User: The target is the putative Se/S carrier protein-like domain-containing protein from Facklamia.

Target sequence: MSQKQYVYATFNNTLDAMAAEKLFKEQDIPGRLVIIPRELSAGCGMAWRSQPDQKQRLVQVAQDHDLDLKQVAII

Starting antibody Fv: VH: QVQLVQSGAEVKKPGASVKVSCKVSGYTSRRYIVHWVRQAPGKGLEWMGGFNTYRGEAIYAQKFQGRVTMTEDTSTDTAYMELSSLRSEDTAVYYCATKPAVVVLDPRLDPWGQGTLVTVSS VL: QSVVTQPPSVSAAPGQKVTISCSGSSSISSSYRFSWYQQLPGTAPKLLIYDDNERPSGIPDRFSGSKSGTSATLGITGLQTGDEADYYCGTAADDSSPMVFGGGTKLTVL

Structure prediction before any mutation:
Amino acid sequence: MSQKQYVYATFNNTLDAMAAEKLFKEQDIPGRLVIIPRELSAGCGMAWRSQPDQKQRLVQVAQDHDLDLKQVAII
Amino acid sequence: QVQLVQSGAEVKKPGASVKVSCKVSGYTSRRYIVHWVRQAPGKGLEWMGGFNTYRGEAIYAQKFQGRVTMTEDTSTDTAYMELSSLRSEDTAVYYCATKPAVVVLDPRLDPWGQGTLVTVSS
Amino acid sequence: QSVVTQPPSVSAAPGQKVTISCSGSSSISSSYRFSWYQQLPGTAPKLLIYDDNERPSGIPDRFSGSKSGTSATLGITGLQTGDEADYYCGTAADDSSPMVFGGGTKLTVL
């Protein structure tokens, strides 16, 4: 049974989540901060949710701008 | 292409130390982690620890805490694992393997070095 | 102690399908991702699967991965004699142990 999937990037702390929101918006990555899904855990209760085809782009942009991510997962 | 080339085989006596090197090439930045994994003859893979080259920090497996030191030489992009107070049970092939550091809990190890046999015998 | 458990061996004939399980202990988070490694005799391990079900470039699609809760499964279809190897799963145990391996599964192709 198929369901609509999203990619989530999680963070170690709230400051990283806020920096990620600013960066991803500047880079026009579709998505927004959301409450972290129960399937994921992190030091921060928020995650960036985007379309699954953005997974590699999220990781690359974070790498290029020295932003740490804790987990990146499609759920 | 990222490549990991390790130092050659070593024979050590019990009580000695060994220092295995792992030269890393092909990364465009220092944002990677070098993991060290050993494999005793006929046994499985055993994670020993990891060194984050971007942050300059190591995390060691509890079993090896106090006996292992993981370092790097930034001028040559070479990682080192030193294991002290060697015993016969430390006879194993020692591998280095890397991953990009950007996703902290990513368990992906790719690529791997060729392995370094360390034999501890009296 | 073992954070993840694999069967010690599996076997099947050429052309068949086999699955290899990796059962996580109750101590790992269901959010942790799994990787799988093939180790051919006398060689270093090679990454087969990451993020539960992703294949690196160069890995044929007859290798597949899946996850349910804290357990992962490697599937291999169209078995070839060259698939005879040891297979390891890997995952995080916690923030201080970001990489742990299962005990390995020896695949024999009869």
């Amino acid at each position: 049974m198929s369901q609509k999937q999203y990619v989530y990037a999680t963070f170690n702390n709230t400051l990283d989540a806020m920096a990620a929101e600013k960066l991803f918006k500047e880079q026009d990555i579709p998505g927004r901060l959301v409450i972290i899904p129960r399937e994921l855990s992190a030091g921060c209760g928020m995650a960036w949710r985007s379309q699954p085809d953005q997974k590699q782009r999220l990781v690359q942009v974070a790498q290029d701008h020295d932003l740490d991510l804790k987990q990146v997962a499609i759920i | 292409q990222v490549q990991l080339v390790q130092s050659g085989a070593e024979v050590k006596k019990p009580g000695a130390s060994v220092k295995v090197s792992c030269k890393v090439s092909g990364y465009t930045s220092r944002r990677y982690i070098v993991h060290w994994v050993r494999q005793a003859p006929g046994k499985g893979l055993e994670w020993m620890g990891g060194f984050n080259t971007y942050r300059g920090e190591a995390i060691y497996a509890q079993k090896f805490q106090g006996r292992v030191t993981m370092t790097e030489d930034t001028s040559t992009d070479t990682a080192y694992m030193e294991l002290s107070s060697l015993r016969s049970e430390d006879t194993a092939v020692y591998y280095c393997a890397t991953k990009p550091a950007v996703v902290v809990l990513d368990p992906r190890l790719d690529p791997w070095g060729q392995g370094t046999l360390v034999t501890v015998s009296s | 102690q073992s954070v993840v458990t694999q069967p010690p061996s599996v076997s099947a004939a050429p052309g068949q399908k086999v699955t290899i399980s990796c059962s996580g202990s109750s101590s790992i988070s269901s959010s942790y991702r799994f990787s799988w490694y093939q180790q051919l005799p006398g060689t270093a391990p090679k990454l087969l699967i990451y993020d539960d079900n992703e294949r690196p470039s160069g890995i044929p699609d007859r290798f597949s991965g899946s996850k349910s809760g804290t357990s992962a499964t490697l599937g291999i279809t169209g078995l070839q004699t060259g698939d005879e190897a040891d297979y390891y799963c890997g995952t995080a145990a916690d923030d201080s142990s970001p990489m742990v391996f299962g005990g390995g599964t020896k695949l024999t192709v009869l």

Expert: All structures and binding effects here are predictions, and none are measured.

User: Numbering each chain sequentially, with H: and L: for the antibody and no prefix for the target, the first step is L:D51->R. This CDR-L2 aspartate forms a salt bridge with K55. Is the predicted binder better, worse or equivalent?

Expert: Worse. No reliable pose emerges, probably because arginine puts a positive charge opposite K55.

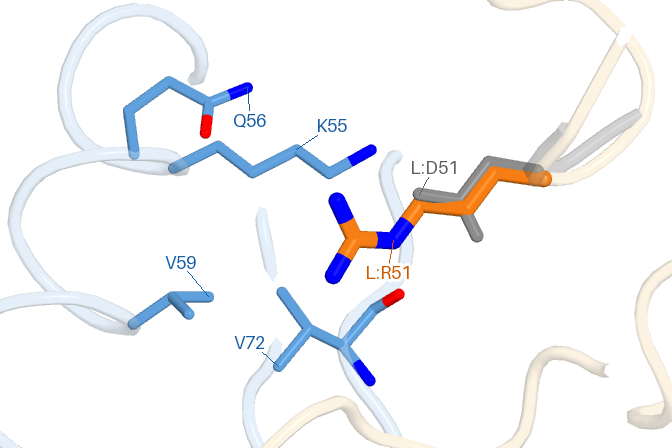
L:D51->R overlaid on the earlier pose near K55, Q56, V59 and V72, with the old side chain gray, the new one orange and target residues blue. In every panel, a dashed line is a polar contact in that particular model; only those that persist from model to model count as bonds in the text.

User: L:S29, in CDR-L1, only grazes S41. Is L:S29->K predicted to bind less well than the incumbent?

Expert: No, comparable binding is predicted, so the incumbent stays. Lysine also just brushes S41, suggesting a peripheral position. L:D95 loses its salt bridge to K70 without evident cost.

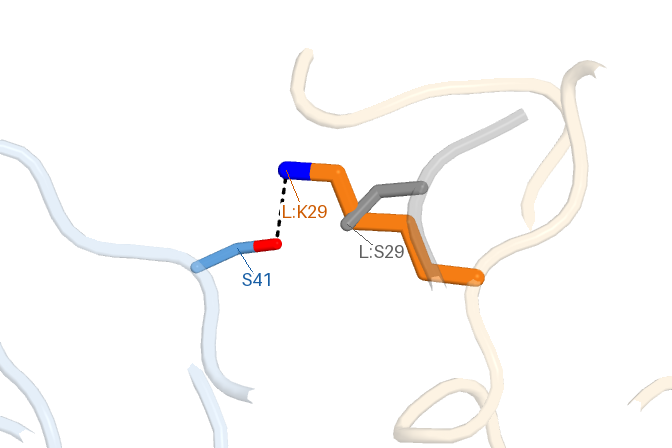
L:S29->K beside S41.

User: H:L105, in CDR-H3, rests against K70 and Q71 and pairs its backbone with K70. Does H:L105->I sacrifice predicted strength?

Expert: No, predicted strength improves, making this the incumbent. Isoleucine keeps those contacts, H:V104 adds a backbone hydrogen bond to K70, and L:Y32 meets Q71, though H:Y54 loses its hydrogen bond to D66. Beta-branching may favor an extended backbone along the target strand.

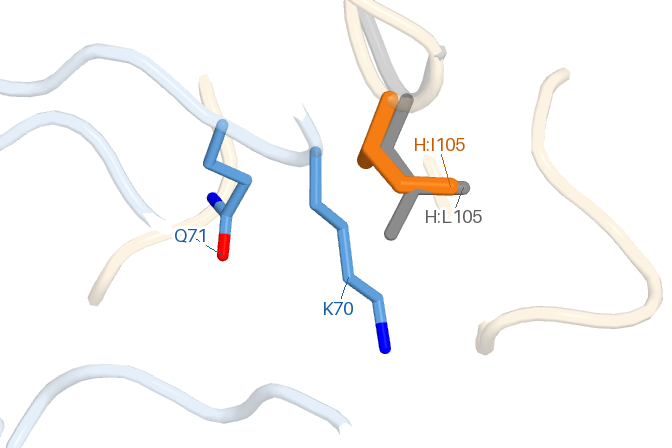
H:L105->I with K70 and Q71.

User: L:D95, in CDR-L3, forms a salt bridge with K70. How does L:D95->N compare in the predictions?

Expert: Far worse, with no dependable pose. Asparagine is similar in size but neutral, so the charge likely matters, although losing that particular bridge was tolerated earlier.

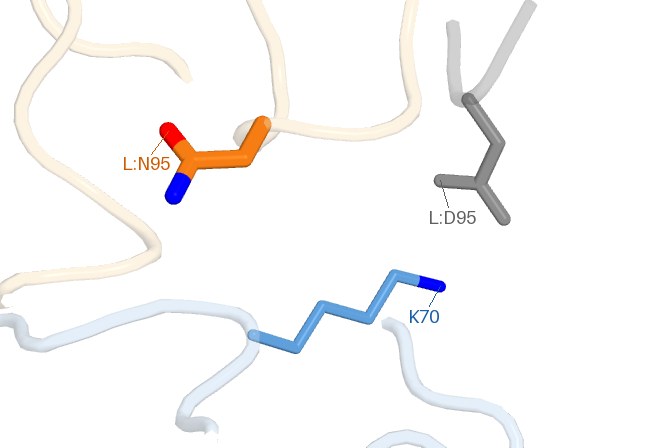
L:D95->N overlaid on the earlier pose near K70.

User: Next come H:R31->F and L:D95->H together. The CDR-H1 arginine bridges to D66 and D68 and hydrogen-bonds to the backbone of A62, Q63 and L67; the aspartate pairs with K70. Is weaker binding predicted?

Expert: Yes, much weaker binding is predicted, and the pose is uncertain. Both replacements remove a charge that complements the target, but their effects cannot be separated.

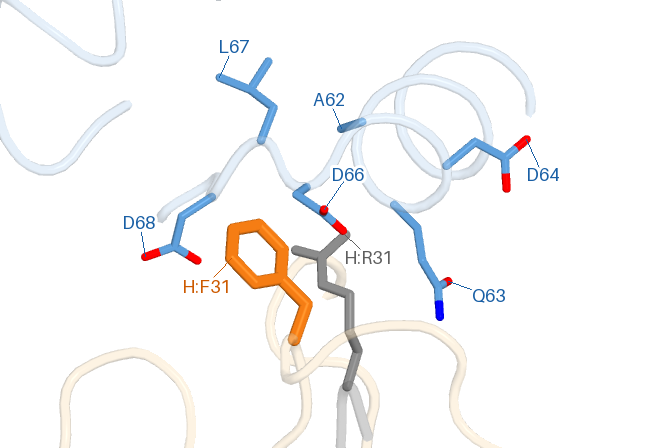
H:R31->F near A62, Q63, D66, L67 and D68.

User: H:I105 lies against K70 and Q71, its backbone bonded to K70. Does H:I105->Y cost predicted strength?

Expert: Yes, a great deal, and no convincing pose remains. A spot that accepts leucine and isoleucine may lack room for an aromatic ring.

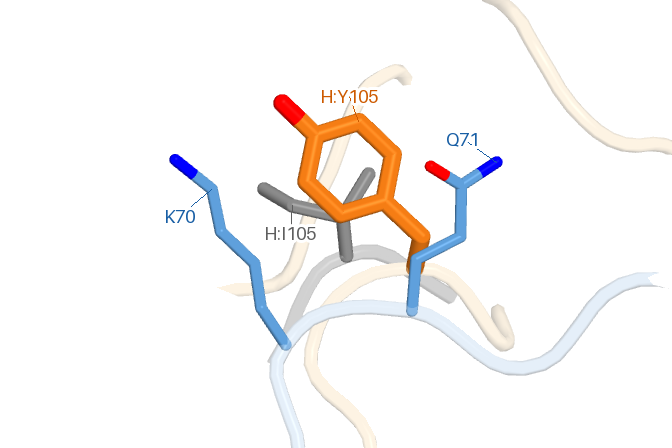
H:I105->Y with K70 and Q71.

User: Evaluate H:R31->L alone, at the arginine that engages D66, D68 and the nearby backbone.

Expert: The predicted binder is far worse and cannot be placed reliably. Like phenylalanine, leucine offers neither positive charge nor side-chain hydrogen bonds, which this acidic loop appears to need.

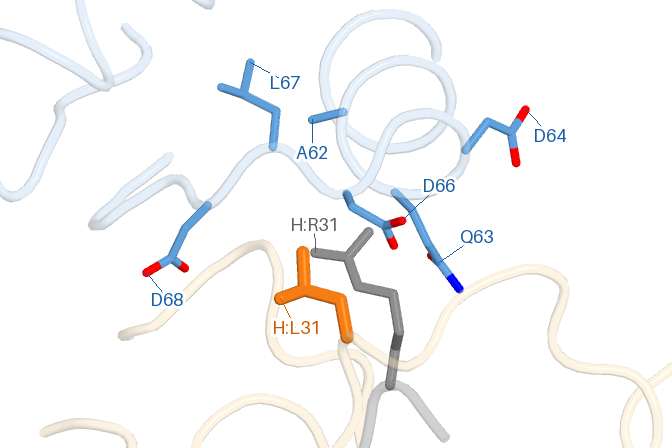
H:R31->L near A62, Q63, D66, L67 and D68.

User: H:V104 makes backbone hydrogen bonds with L69 and K70. Would H:V104->F be expected to bind less well than the incumbent?

Expert: No, much better binding is expected, and this becomes the incumbent. The backbone bonds persist, and the ring now lies against K70, plausibly covering the lysine's hydrocarbon stem. L:D95 trades its K70 salt bridge for packing and a backbone hydrogen bond. H:Y54 regains its bond to D66, while H:R31 loses its bridge there.

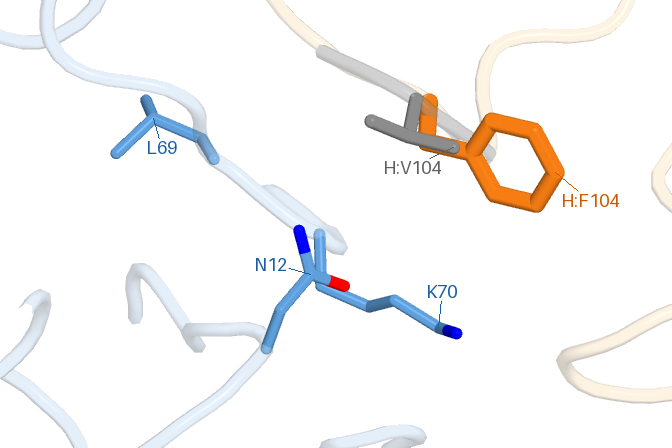
H:V104->F with N12, L69 and K70.

User: L:Y32 now hydrogen-bonds to S41. Is predicted strength sacrificed by L:Y32->L?

Expert: Yes, heavily. Leucine loses the S41 bond and merely skims Q71, while L:D95 reverts to its salt bridge. Tyrosine's reach and hydroxyl probably help seat CDR-L1.

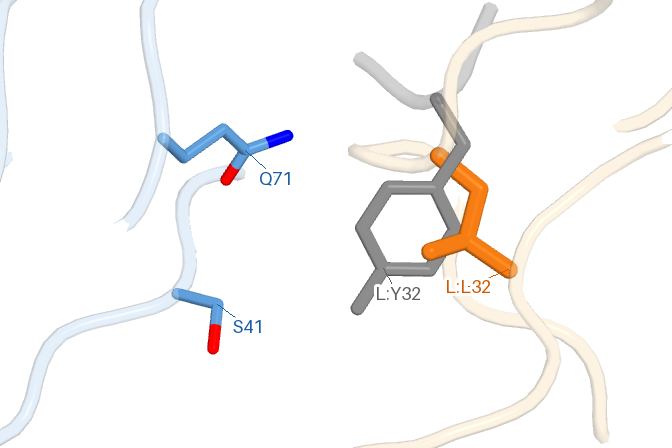
L:Y32->L with S41 and Q71.

User: In CDR-H2, H:Y54 touches and hydrogen-bonds to D66, and H:R55 bridges to D66 and D68. What is the prediction for H:Y54->F with H:R55->Y?

Expert: A far worse binder, with no trustworthy pose. Removing both a hydroxyl and a positive charge likely leaves the aspartates poorly partnered, though neither replacement is isolated.

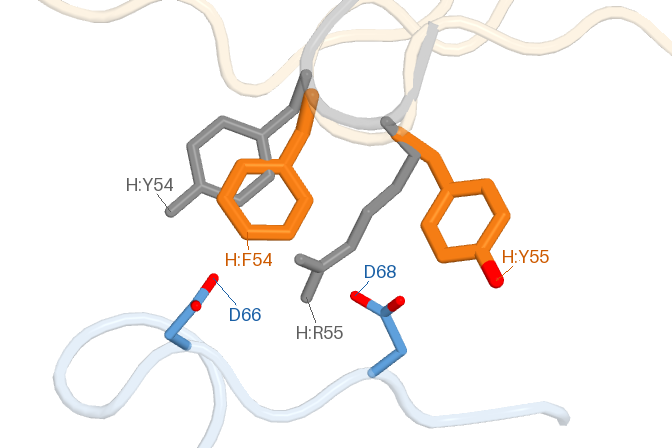
H:Y54->F and H:R55->Y overlaid on the earlier pose near D66 and D68.

User: H:V102 sits against A62 and Q63 and pairs its backbone with L69. Would H:V102->P be expected to bind less well?

Expert: Yes, far weaker binding is predicted. Proline keeps those contacts and adds V59, and new salt bridges appear elsewhere, but H:Y54 loses its D66 bond and L:R33 comes close to the like-charged K55. The contacts do not clearly explain so large a loss; proline may strain the loop.

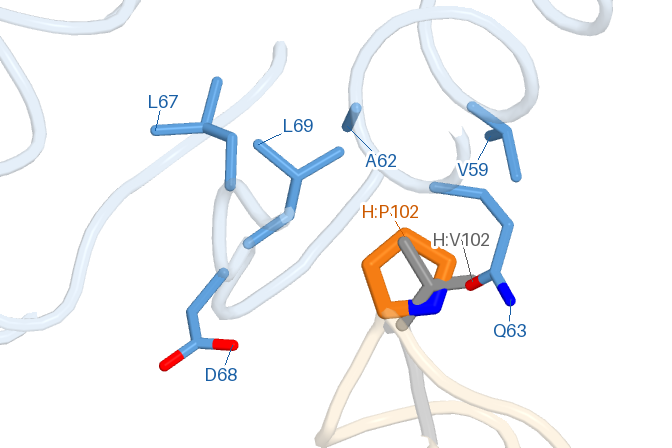
H:V102->P with V59, A62, Q63 and L69.

User: H:V103 nestles among V59, L69, Q71 and V72. Does H:V103->I give up predicted strength?

Expert: Yes, predicted strength falls. Isoleucine touches the same residues, and H:R31 regains its D66 bridge, so the contacts offer no explanation. The largely hydrophobic pocket may be too snug for an extra carbon.

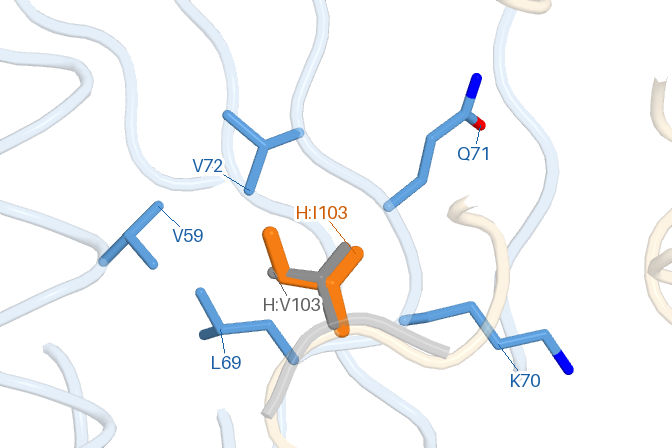
H:V103->I with V59, L69, Q71 and V72.

User: Evaluate H:Y54->R with H:R55->K, where tyrosine hydrogen-bonds to D66 and arginine engages both D66 and D68.

Expert: The predicted binder is worse. Both new residues bridge to D68, but their predecessors' hydrogen bonds to D66 disappear, and H:R31 shifts its bridge from D68 to D66. Geometry seems to matter beyond added positive charge.

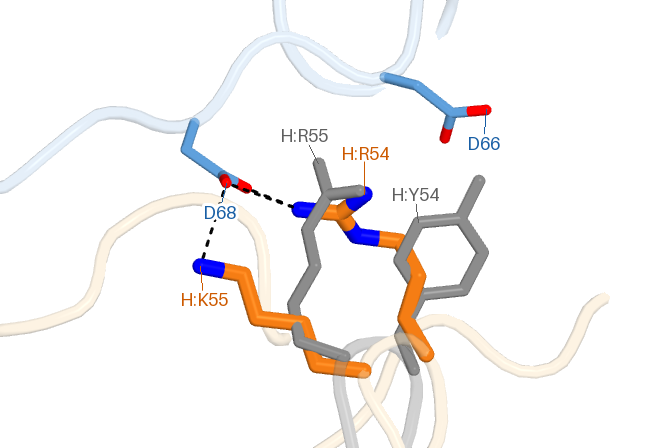
H:Y54->R and H:R55->K with D66 and D68.

User: H:F104 covers K70 and pairs its backbone with L69 and K70. Is H:F104->Y predicted to bind less well?

Expert: No, similar binding is predicted, and phenylalanine stays. Tyrosine retains those contacts, though H:I105 and L:D95 stop packing against K70 and the latter returns to its salt bridge. The ring appears to be what counts.

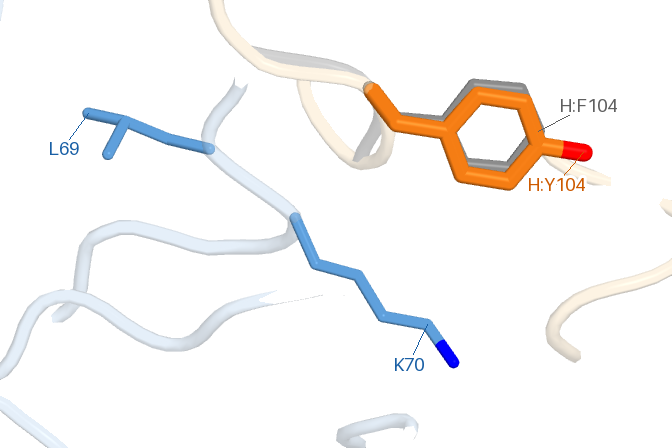
H:F104->Y with L69 and K70.

User: H:Y54 bonds to D66, and H:V103 fills the pocket by V59, L69 and V72. Does combining H:Y54->R with H:V103->I sacrifice predicted strength?

Expert: Yes, severely. Isoleucine keeps valine's contacts, while arginine leaves D66 for D68, and H:R31 loses its D68 bridge. Isoleucine alone cost less, suggesting that the arginine adds to the penalty.

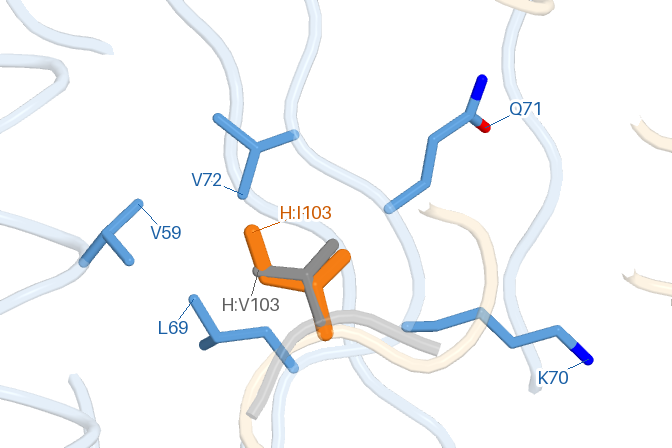
H:V103->I with V59, L69, Q71 and V72.

User: How do the predictions rate H:V103->R with H:F104->Y, replacing the valine in that pocket and the ring over K70?

Expert: Far worse, with no credible pose. Tyrosine alone was neutral, so the likely cause is a long, charged arginine in a small hydrophobic site.

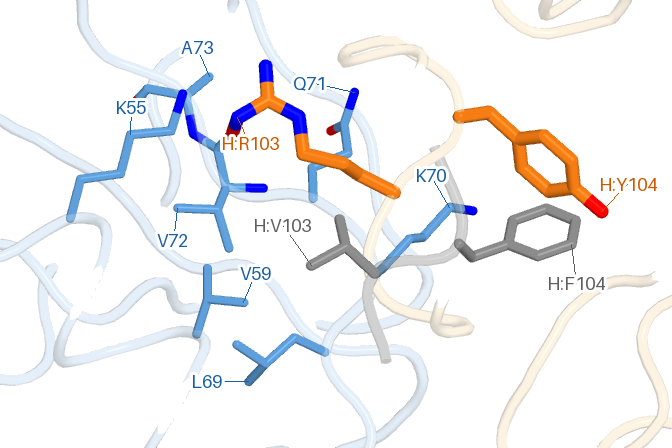
H:V103->R and H:F104->Y near V59, L69, K70 and V72.

User: L:S31 hydrogen-bonds to Q71 and the E39 backbone, while L:R33 hardly reaches I74. Is weaker binding predicted for L:S31->T with L:R33->W?

Expert: No, better binding is predicted, and both enter the incumbent. Threonine rests against E39 and L40 and hydrogen-bonds to Q71. Tryptophan lies on K55, V72 and A73 and hydrogen-bonds to the V72 backbone. H:R31 regains its D66 bridge, while H:Y54 loses its bond there. Broader packing and less positive charge near K55 could both help, but neither replacement can be credited alone.

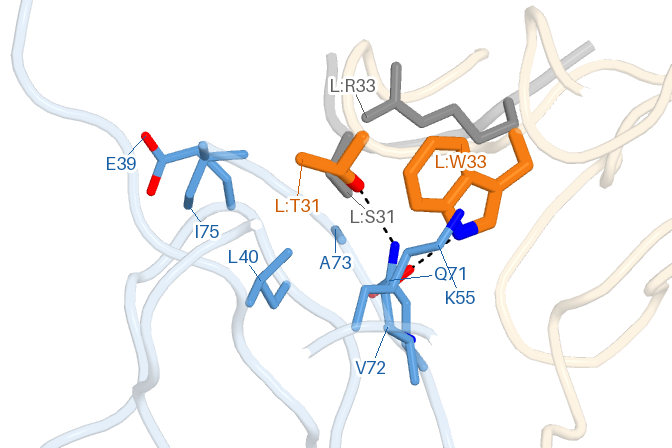
L:S31->T and L:R33->W with E39, L40, K55, Q71, V72 and A73.

User: Which design comes out best, and what does this target want?

Expert: The best carries H:L105->I, H:V104->F, L:S31->T and L:R33->W. It has a confidently modelled interface and is predicted to bind far better than the starting design.

Final sequences: VH: QVQLVQSGAEVKKPGASVKVSCKVSGYTSRRYIVHWVRQAPGKGLEWMGGFNTYRGEAIYAQKFQGRVTMTEDTSTDTAYMELSSLRSEDTAVYYCATKPAVVFIDPRLDPWGQGTLVTVSS VL: QSVVTQPPSVSAAPGQKVTISCSGSSSISSTYWFSWYQQLPGTAPKLLIYDDNERPSGIPDRFSGSKSGTSATLGITGLQTGDEADYYCGTAADDSSPMVFGGGTKLTVL

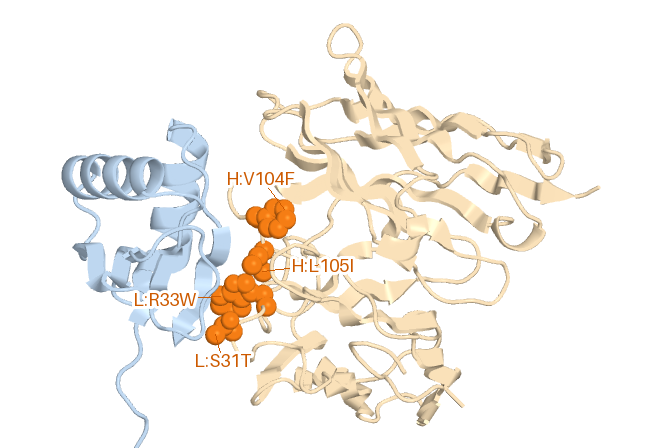
The final complex, with the target pale blue, the binder pale orange and side chains that differ from the start as orange spheres.

The predictions favor a CDR-H3 whose backbone pairs with L69 and K70, with valines at H:102 and H:103, an aromatic ring at H:104 over K70, and isoleucine at H:105. Around it, they favor H:R31, H:Y54 and H:R55 facing the acidic D66 and D68, and aspartates at L:51 and L:95 near K55 and K70. In CDR-L1, they favor keeping L:Y32 and adding L:T31 and L:W33 together.

They disfavor proline at H:102, larger side chains at H:103, tyrosine at H:105, hydrophobic replacements for H:R31, arginine at H:54 or L:51, and loss of the charge at L:95.